Interviewer: The target is an AraC-type arabinose-binding/dimerisation domain-containing protein, or one domain of it: MRWDELRGSREDRPTLMIKKLIRFLGCVVQIHKFAAADREGCFHTHPAWALRVVLWGGYVEETGCGRWRVWFPGRIGIVRPSYEHRIAGLMNGKSSWSLWVRGPKVAPIKLRGY

The starting binder is an antibody Fv, with its heavy chain (HC) and light chain (LC) each numbered sequentially: VH: QVQLQESGPGLVAPSQSLSITCTVSGFSLTDYLVNWVRQPPGKGLEWLGMIRSLGTTSYNSALKSRLSISKDNSKSQVFLKMNSLHTDDTARYYCARSQHIIYDYWGQGTTLTVSS VL: DIVLTQSPASLSASVGETVTITCRASGNLDALLAWYQQKQGKSPQLLVYYADYLEDGVPSRFSGSGSGTQYSLKINSLQPDDFGSYYCQHQESYQGTFGGGTKLEIK

The two are predicted to dock like this:
Amino acid sequence: MRWDELRGSREDRPTLMIKKLIRFLGCVVQIHKFAAADREGCFHTHPAWALRVVLWGGYVEETGCGRWRVWFPGRIGIVRPSYEHRIAGLMNGKSSWSLWVRGPKVAPIKLRGY
Amino acid sequence: QVQLQESGPGLVAPSQSLSITCTVSGFSLTDYLVNWVRQPPGKGLEWLGMIRSLGTTSYNSALKSRLSISKDNSKSQVFLKMNSLHTDDTARYYCARSQHIIYDYWGQGTTLTVSS
Amino acid sequence: DIVLTQSPASLSASVGETVTITCRASGNLDALLAWYQQKQGKSPQLLVYYADYLEDGVPSRFSGSGSGTQYSLKINSLQPDDFGSYYCQHQESYQGTFGGGTKLEIK
């Protein structure tokens, strides 16, 4: 599989890999693979409203205010553009796969600690 | 091979200070957190504090005024200092690696006795 | 600050029995809970993480369950090697907490 975007808070490997599947009415359906946790202190926001659906693996996120949340396979949630977080851990220690339905871009991505 | 090993003085007089070193191998202190946990004889585990990959620290609120945790990433060492020792500080002291909640590797611990 | 209360504090059981140890939290843990086994004279060892995930190498007769404020560790068909102490643990916002422990003794 070829990835359309590779992103990272780490120098040695990407932490997030993105494959774009479908574009429809300004929305993009994507596959997200988290391949490693973000470095501590490396937070980001989002360019759009999005729906996240965890497909396999699962992860732990840390919010910008220090709260931790567990995203088990099957968990569904809405992400607002201002939501600041990082991937703090991968539940299986290897990877986590999500479906991501991104809406039209309405904000820049803000990075903190990168 | 992930390993942690504690080393300390063994016996210390009351009111003195404790210094224990946790030497790690098989992982980088820039990627993992290190926690300090103690266990008095015949009693349960008590979390003391941690040092994060970025070097910031968190402490048990009841002991915070007496604790200091630091590290040297290049030497793969984490340091626990505790001041104003009391006989109730007699315990086995452990260091343990974590990334968030999972303490997956522990040292074998080092015993501190606080006695005149 | 989250407080973890384990029960029972001690438990006597025979080889082959099934036992359940509980851990009650003063607030919602969102499954951020681990269980550790400590055999006499040894360091604690991870058994279960994220409430119900079994660590590699841990026998399947161990299982974790629970959500919210109530969590359990179940040990089916006790073996001689299972006797020792068990601790639940939570960590959030870089603050760690252990339960008071449960000592599992041979009857």
């Amino acid at each position: 599989m070829r990835w359309d975007e590779l992103r990272g808070s780490r120098e040695d490997r990407p932490t997030l890999m993105i494959k774009k599947l479908i574009r429809f009415l300004g929305c993009v359906v994507q596959i997200h693979k988290f391949a490693a946790a973000d470095r501590e202190g490396c937070f980001h926001t989002h360019p759009a409203w999005a729906l996240r659906v965890v497909l396999w693996g699962g992860y732990v996120e840390e919010t910008g205010c220090g709260r931790w949340r567990v995203w088990f396979p099957g968990r569904i949630g809405i992400v607002r553009p201002s939501y600041e977080h990082r991937i703090a851990g991968l539940m299986n220690g290897k990877s986590s796969w999500s479906l991501w339905v991104r809406g039209p871009k309405v904000a820049p991505i803000k990075l903190r600690g990168y | 091979q992930v390993q942690l090993q504690e080393s300390g003085p063994g016996l210390v007089a009351p009111s003195q200070s404790l210094s224990i070193t946790c030497t790690v191998s098989g992982f980088s202190l820039t990627d993992y957190l290190v926690n300090w946990v103690r266990q008095p004889p015949g009693k349960g585990l008590e979390w003391l504090g941690m040092i994060r990959s970025l070097g910031t620290t968190s402490y048990n609120s009841a002991l915070k005024s007496r604790l200091s945790i630091s590290k040297d990433n290049s030497k793969s060492q984490v340091f626990l200092k505790m001041n104003s020792l009391h006989t109730d500080d007699t315990a086995r002291y452990y260091c343990a690696r974590s990334q968030h909640i999972i303490y997956d590797y522990w040292g074998q611990g080092t015993t501190l006795t606080v006695s005149s | 600050d989250i407080v973890l209360t384990q029960s029972p504090a001690s438990l006597s059981a025979s080889v082959g029995e099934t036992v359940t140890i509980t851990c009650r939290a003063s607030g919602n843990l969102d499954a951020l809970l681990a269980w550790y086994q400590q055999k006499q004279g040894k360091s604690p060892q991870l058994l279960v993480y994220y409430a119900d995930y079994l660590e590699d190498g841990v026998p399947s007769r161990f299982s974790g369950s629970g959500s919210g404020t109530q969590y359990s560790l179940k040990i089916n068909s006790l073996q001689p090697d299972d006797f020792g102490s068990y601790y639940c643990q939570h960590q959030e916002s870089y603050q760690g907490t252990f339960g008071g422990g449960t000592k599992l003794e041979i009857k």

Where does it sit?

Designer: Across strands bearing target Val60, Glu62, Trp68 and Val70, and loops bearing target Glu40, Phe72 and Met91. Binder residues always carry HC or LC here, and the rest are the target's. Every structure and effect on binding is a computed, presumably reasonable guess, not a measurement.

Interviewer: What does the first trial, LC L32H, do?

Designer: Predicted affinity falls sharply. LC Leu32, in CDR-L1, rests against Trp68 and Val70, while the variant cannot be placed reliably. A polar imidazole probably suits this greasy patch poorly.

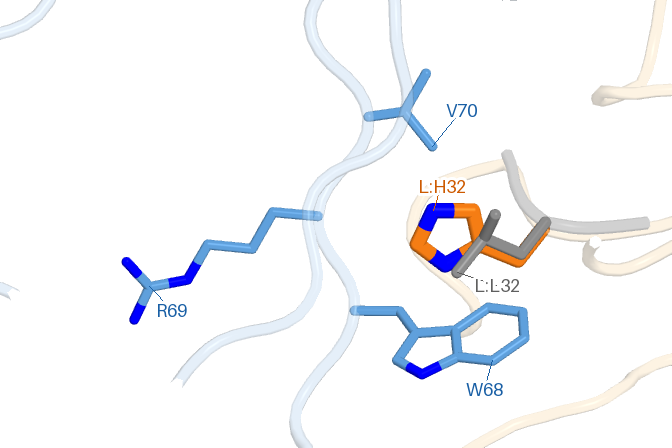
LC L32H laid onto the earlier pose, with the old side chain gray, the new one orange and target Trp68, Arg69 and Val70 blue. Each close-up shows one of several predicted models, with close polar atoms joined by dashes; a bond that most other predictions lack is treated as absent in the text.

Interviewer: And LC Y50W, in CDR-L2?

Designer: Predicted affinity is about level, so tyrosine stays. Tryptophan keeps the contacts with Val60 and Met91 and adds Gly58, Tyr59, Val70 and Phe72, but LC Asp30 loses its hydrogen bond to the Val70 backbone. The gains and loss may cancel.

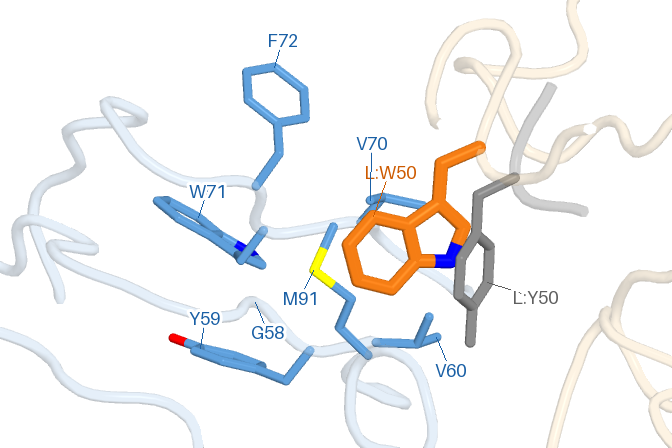
LC Y50W with target Val60, Val70, Phe72 and Met91.

Interviewer: What about HC Q99K + HC H100N + LC Y94K?

Designer: It comes out far behind in the prediction, with no dependable pose. In the baseline, HC Gln99 only grazes the target and HC His100 touches Trp68. LC Tyr94 also touches Trp68 and hydrogen-bonds to Glu40, Glu62 and Arg86. Disrupting that network could be costly, but no single substitution can be blamed.

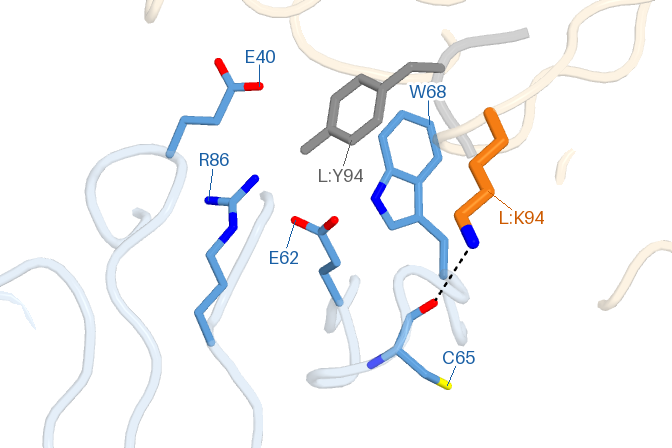
LC Y94K with target Glu40, Glu62, Trp68 and Arg86.

Interviewer: How does LC Y53R fare?

Designer: Predicted affinity rises, and this becomes the baseline. Arginine lies against Met91, as the CDR-L2 tyrosine does, while LC Tyr94 loses its hydrogen bond to Glu40. These contacts don't explain the gain.

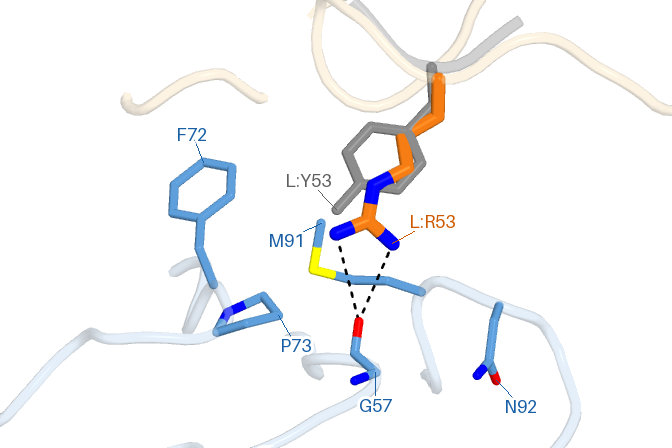
LC Y53R with target Phe72, Met91 and Asn92.

Interviewer: And HC L54A, in CDR-H2?

Designer: It is a poorer predicted binder. The backbone hydrogen bond to Glu40 survives, but alanine seems too short to pack there as leucine does. HC Arg52 also ends up near the like-charged Arg86, and LC Tyr94 loses packing against Glu62 and Trp68.

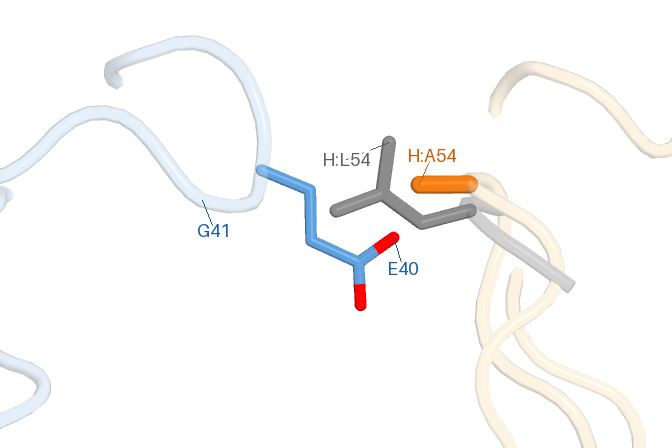
HC L54A beside target Glu40 and Gly41.

Interviewer: What happens with LC S93A, in CDR-L3?

Designer: Predicted affinity is essentially unchanged, and serine stays. A hydrogen bond to the Gly66 backbone gives way to contact with Trp68, apparently an even trade.

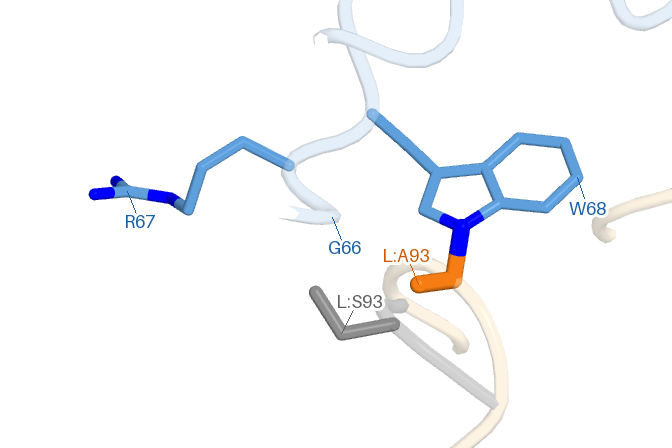
LC S93A with target Gly66, Arg67 and Trp68.

Interviewer: And LC Y50R?

Designer: Predicted affinity decreases steeply, and no reliable pose emerges. Tyrosine and tryptophan both cover Val60 and Met91, so this hydrophobic surface probably prefers an aromatic ring to a flexible, charged chain.

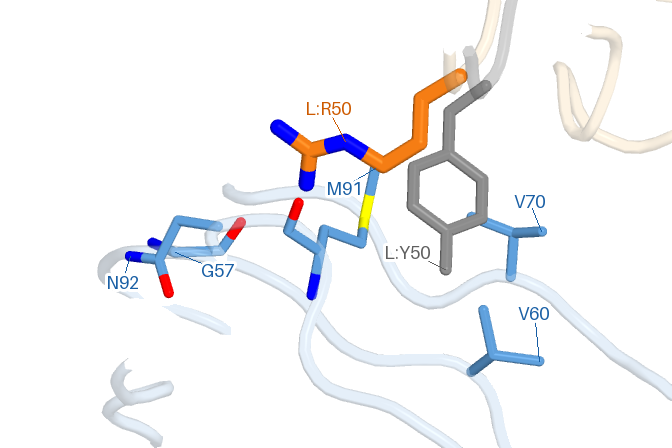
LC Y50R laid onto the earlier pose, with target Val60, Val70 and Met91.

Interviewer: What does HC Q99L do in CDR-H3?

Designer: It comes out behind in the prediction. Glutamine has no consistent target contact and leucine merely brushes Ala88, so the contacts leave the loss unexplained.

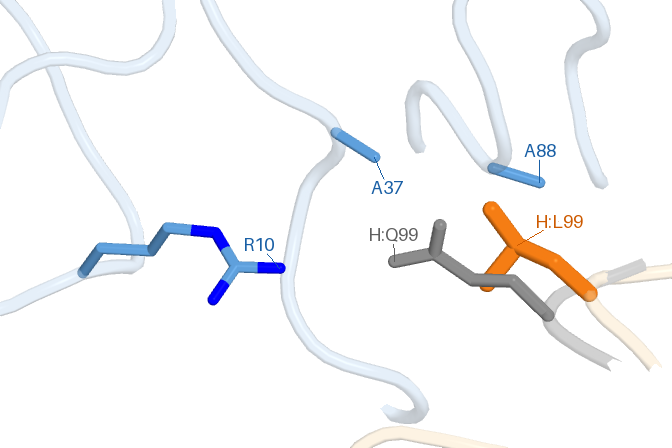
HC Q99L with target Arg10, Ala37 and Ala88.

Interviewer: How about HC R52G?

Designer: Predicted affinity falls. This CDR-H2 arginine lies against Glu40, which glycine hardly reaches. Losing both packing and a complementary charge is a plausible cause.

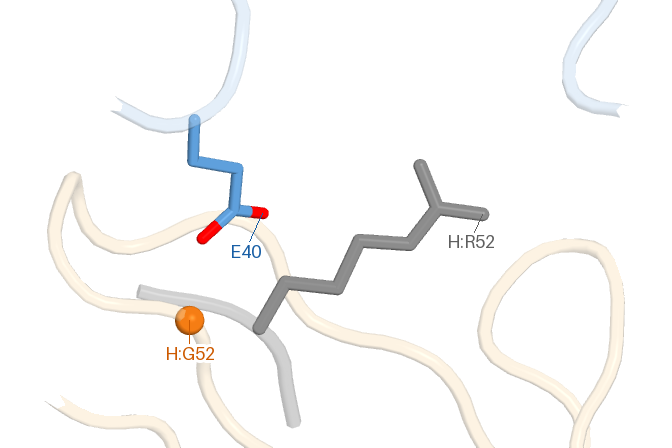
HC R52G beside target Glu40.

Interviewer: And next door, HC S53G?

Designer: Predicted affinity decreases. The backbone still bonds to Glu40, but the hydroxyl's hydrogen bond is gone, and LC Tyr94 loses its contacts with Glu62 and Trp68. Serine may help seat both loops.

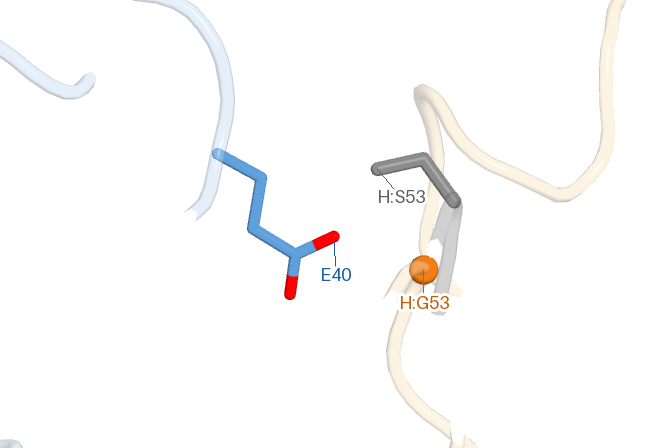
HC S53G beside target Glu40.

Interviewer: What comes of HC I101F?

Designer: The prediction is roughly a tie, so isoleucine stays. It sits against Trp68 from CDR-H3, whereas phenylalanine, though larger, only skims that ring.

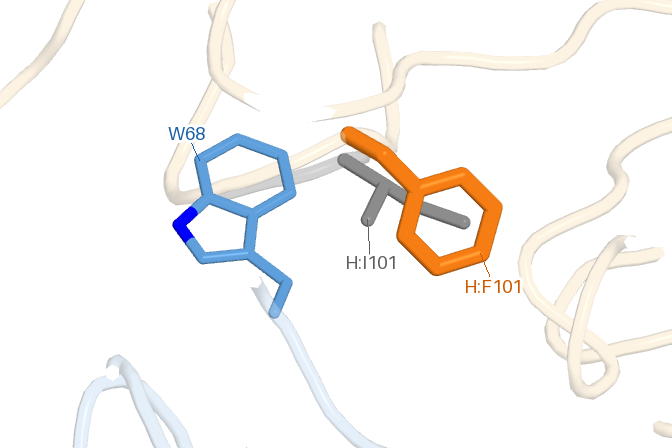
HC I101F beside target Trp68.

Interviewer: And HC H100N + LC L32V + LC E92D?

Designer: Predicted affinity increases, and all three join the baseline. HC Asn100 keeps Trp68 and adds Val60. LC Val32 keeps Trp68 and exchanges Val70 for Arg69. The shorter LC Asp92 gives up a salt bridge to Arg67, which instead pairs with LC Asp30 and bonds to the LC Asn28 backbone. Hydrogen bonds from LC Asp30 to Val70 and LC Tyr94 to Glu62 are lost. CDR-L1 seems to resettle, but the credit belongs to the whole set.

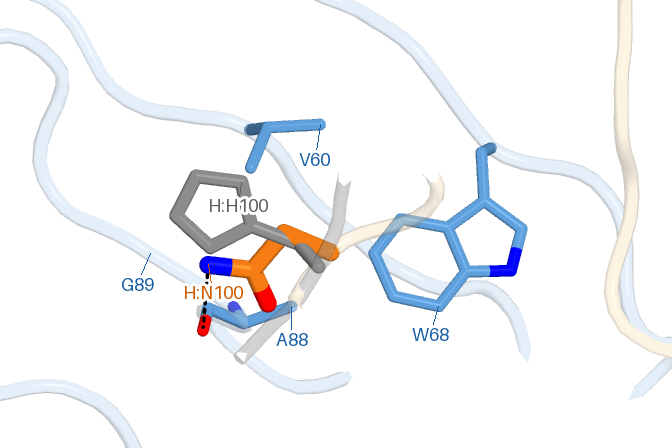
HC H100N with target Val60, Trp68, Ala88 and Gly89.

Interviewer: What about HC I101M + LC D30L + LC V32Y?

Designer: It is a much poorer predicted binder, with no trustworthy placement. In the baseline, LC Asp30 forms salt bridges with Arg67, Arg69 and Arg75, which leucine cannot do. HC Ile101 and LC Val32 both touch Trp68, where tyrosine might be too bulky. The trial cannot separate these effects.

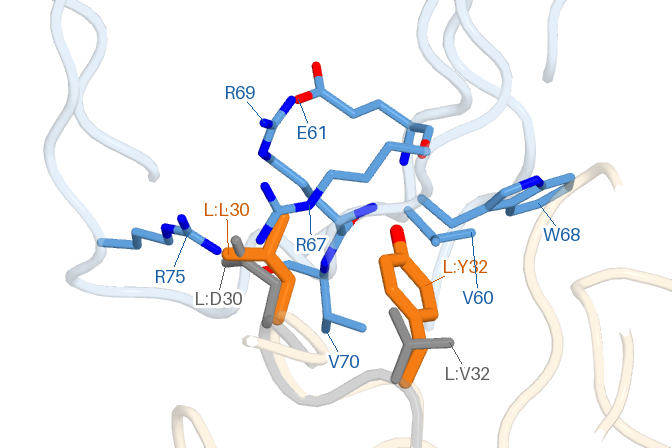
LC D30L + LC V32Y laid onto the earlier pose, with target Arg67, Trp68, Arg69 and Arg75.

Interviewer: How does LC A31Y fare?

Designer: It comes out ahead in the prediction and becomes the baseline. Alanine touches only Val70, while tyrosine reaches Phe72 too. Its ring probably lets CDR-L1 cover more hydrophobic surface.

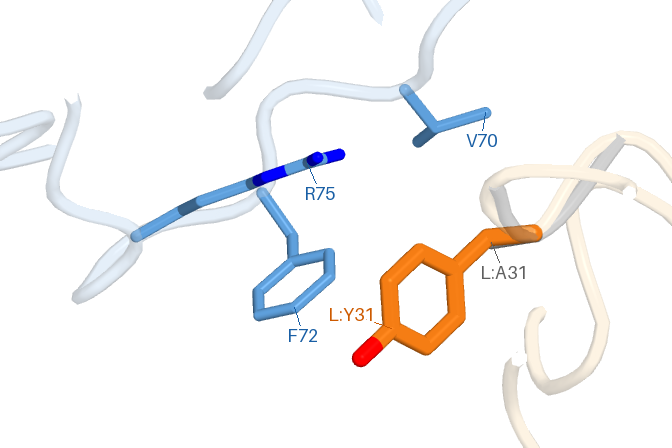
LC A31Y with target Val70, Phe72 and Arg75.

Interviewer: And LC S93A on this baseline?

Designer: This time predicted affinity falls. Serine now hydrogen-bonds to Glu62, Trp68 and the Gly66 backbone, while alanine keeps only packing and a backbone-to-backbone bond with Gly66. The hydroxyl has more partners here, which may be why a once neutral substitution now costs something.

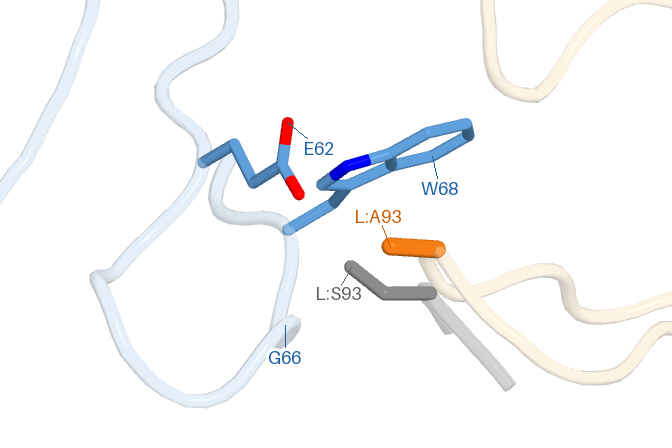
LC S93A with target Glu62, Gly66 and Trp68.

Interviewer: What does LC Y94K do alone?

Designer: It is a poorer predicted binder. Tyrosine now rests on Gly66, and lysine finds no lasting contact. A flat ring probably fits that exposed backbone better.

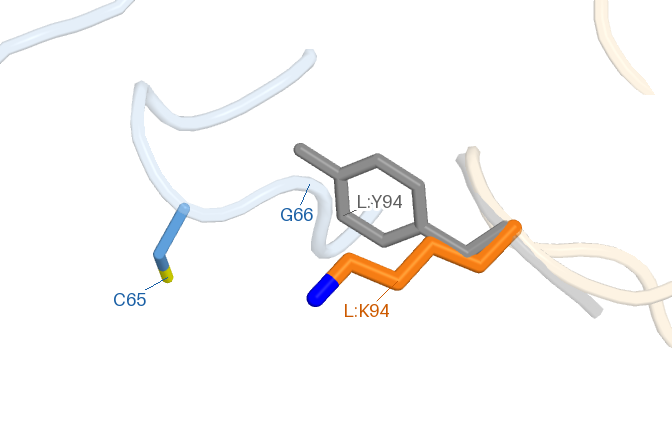
LC Y94K with target Cys65 and Gly66.

Interviewer: Which design is best overall?

Designer: The one carrying HC H100N + LC A31Y + LC L32V + LC Y53R + LC E92D. It comes out far ahead of the start in the prediction, with a confidently modelled interface: VH: QVQLQESGPGLVAPSQSLSITCTVSGFSLTDYLVNWVRQPPGKGLEWLGMIRSLGTTSYNSALKSRLSISKDNSKSQVFLKMNSLHTDDTARYYCARSQNIIYDYWGQGTTLTVSS VL: DIVLTQSPASLSASVGETVTITCRASGNLDYVLAWYQQKQGKSPQLLVYYADRLEDGVPSRFSGSGSGTQYSLKINSLQPDDFGSYYCQHQDSYQGTFGGGTKLEIK

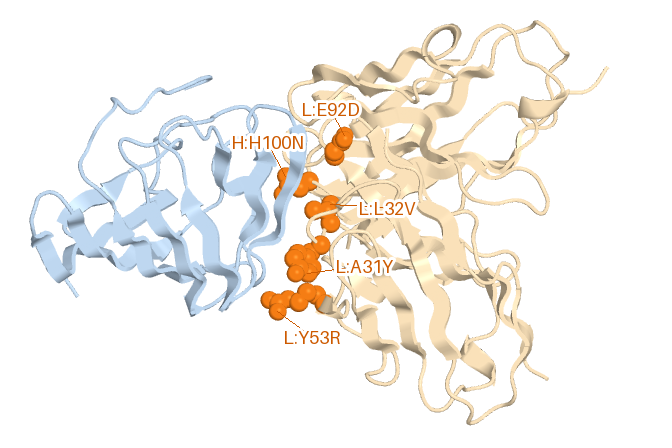
The final complex, with the target pale blue, the binder pale orange and side chains that differ from the start as orange spheres.

Interviewer: So what does this target want from a binder?

Designer: The predictions favor aromatic rings over the Val60, Val70, Phe72 and Met91 patch: tyrosine at LC 31 and tyrosine or tryptophan at LC 50, with arginine alongside at LC 53. Around Trp68, the favored design has modest side chains, LC Val32, HC Asn100 and HC Ile101, though the first two are supported only as a set with LC Asp92.

On the polar surfaces, they favor HC Arg52, Ser53 and Leu54 around Glu40, and the LC Ser93 hydroxyl near Glu62, with LC Tyr94 over Gly66. An acid at LC 30, facing the target's arginines, probably matters too.

They disfavor trimming the CDR-H2 side chains, histidine at LC 32, leucine at HC 99, and a positive charge replacing the ring at LC 50 or LC 94. Extra bulk at LC 50 or HC 101 brings no predicted gain.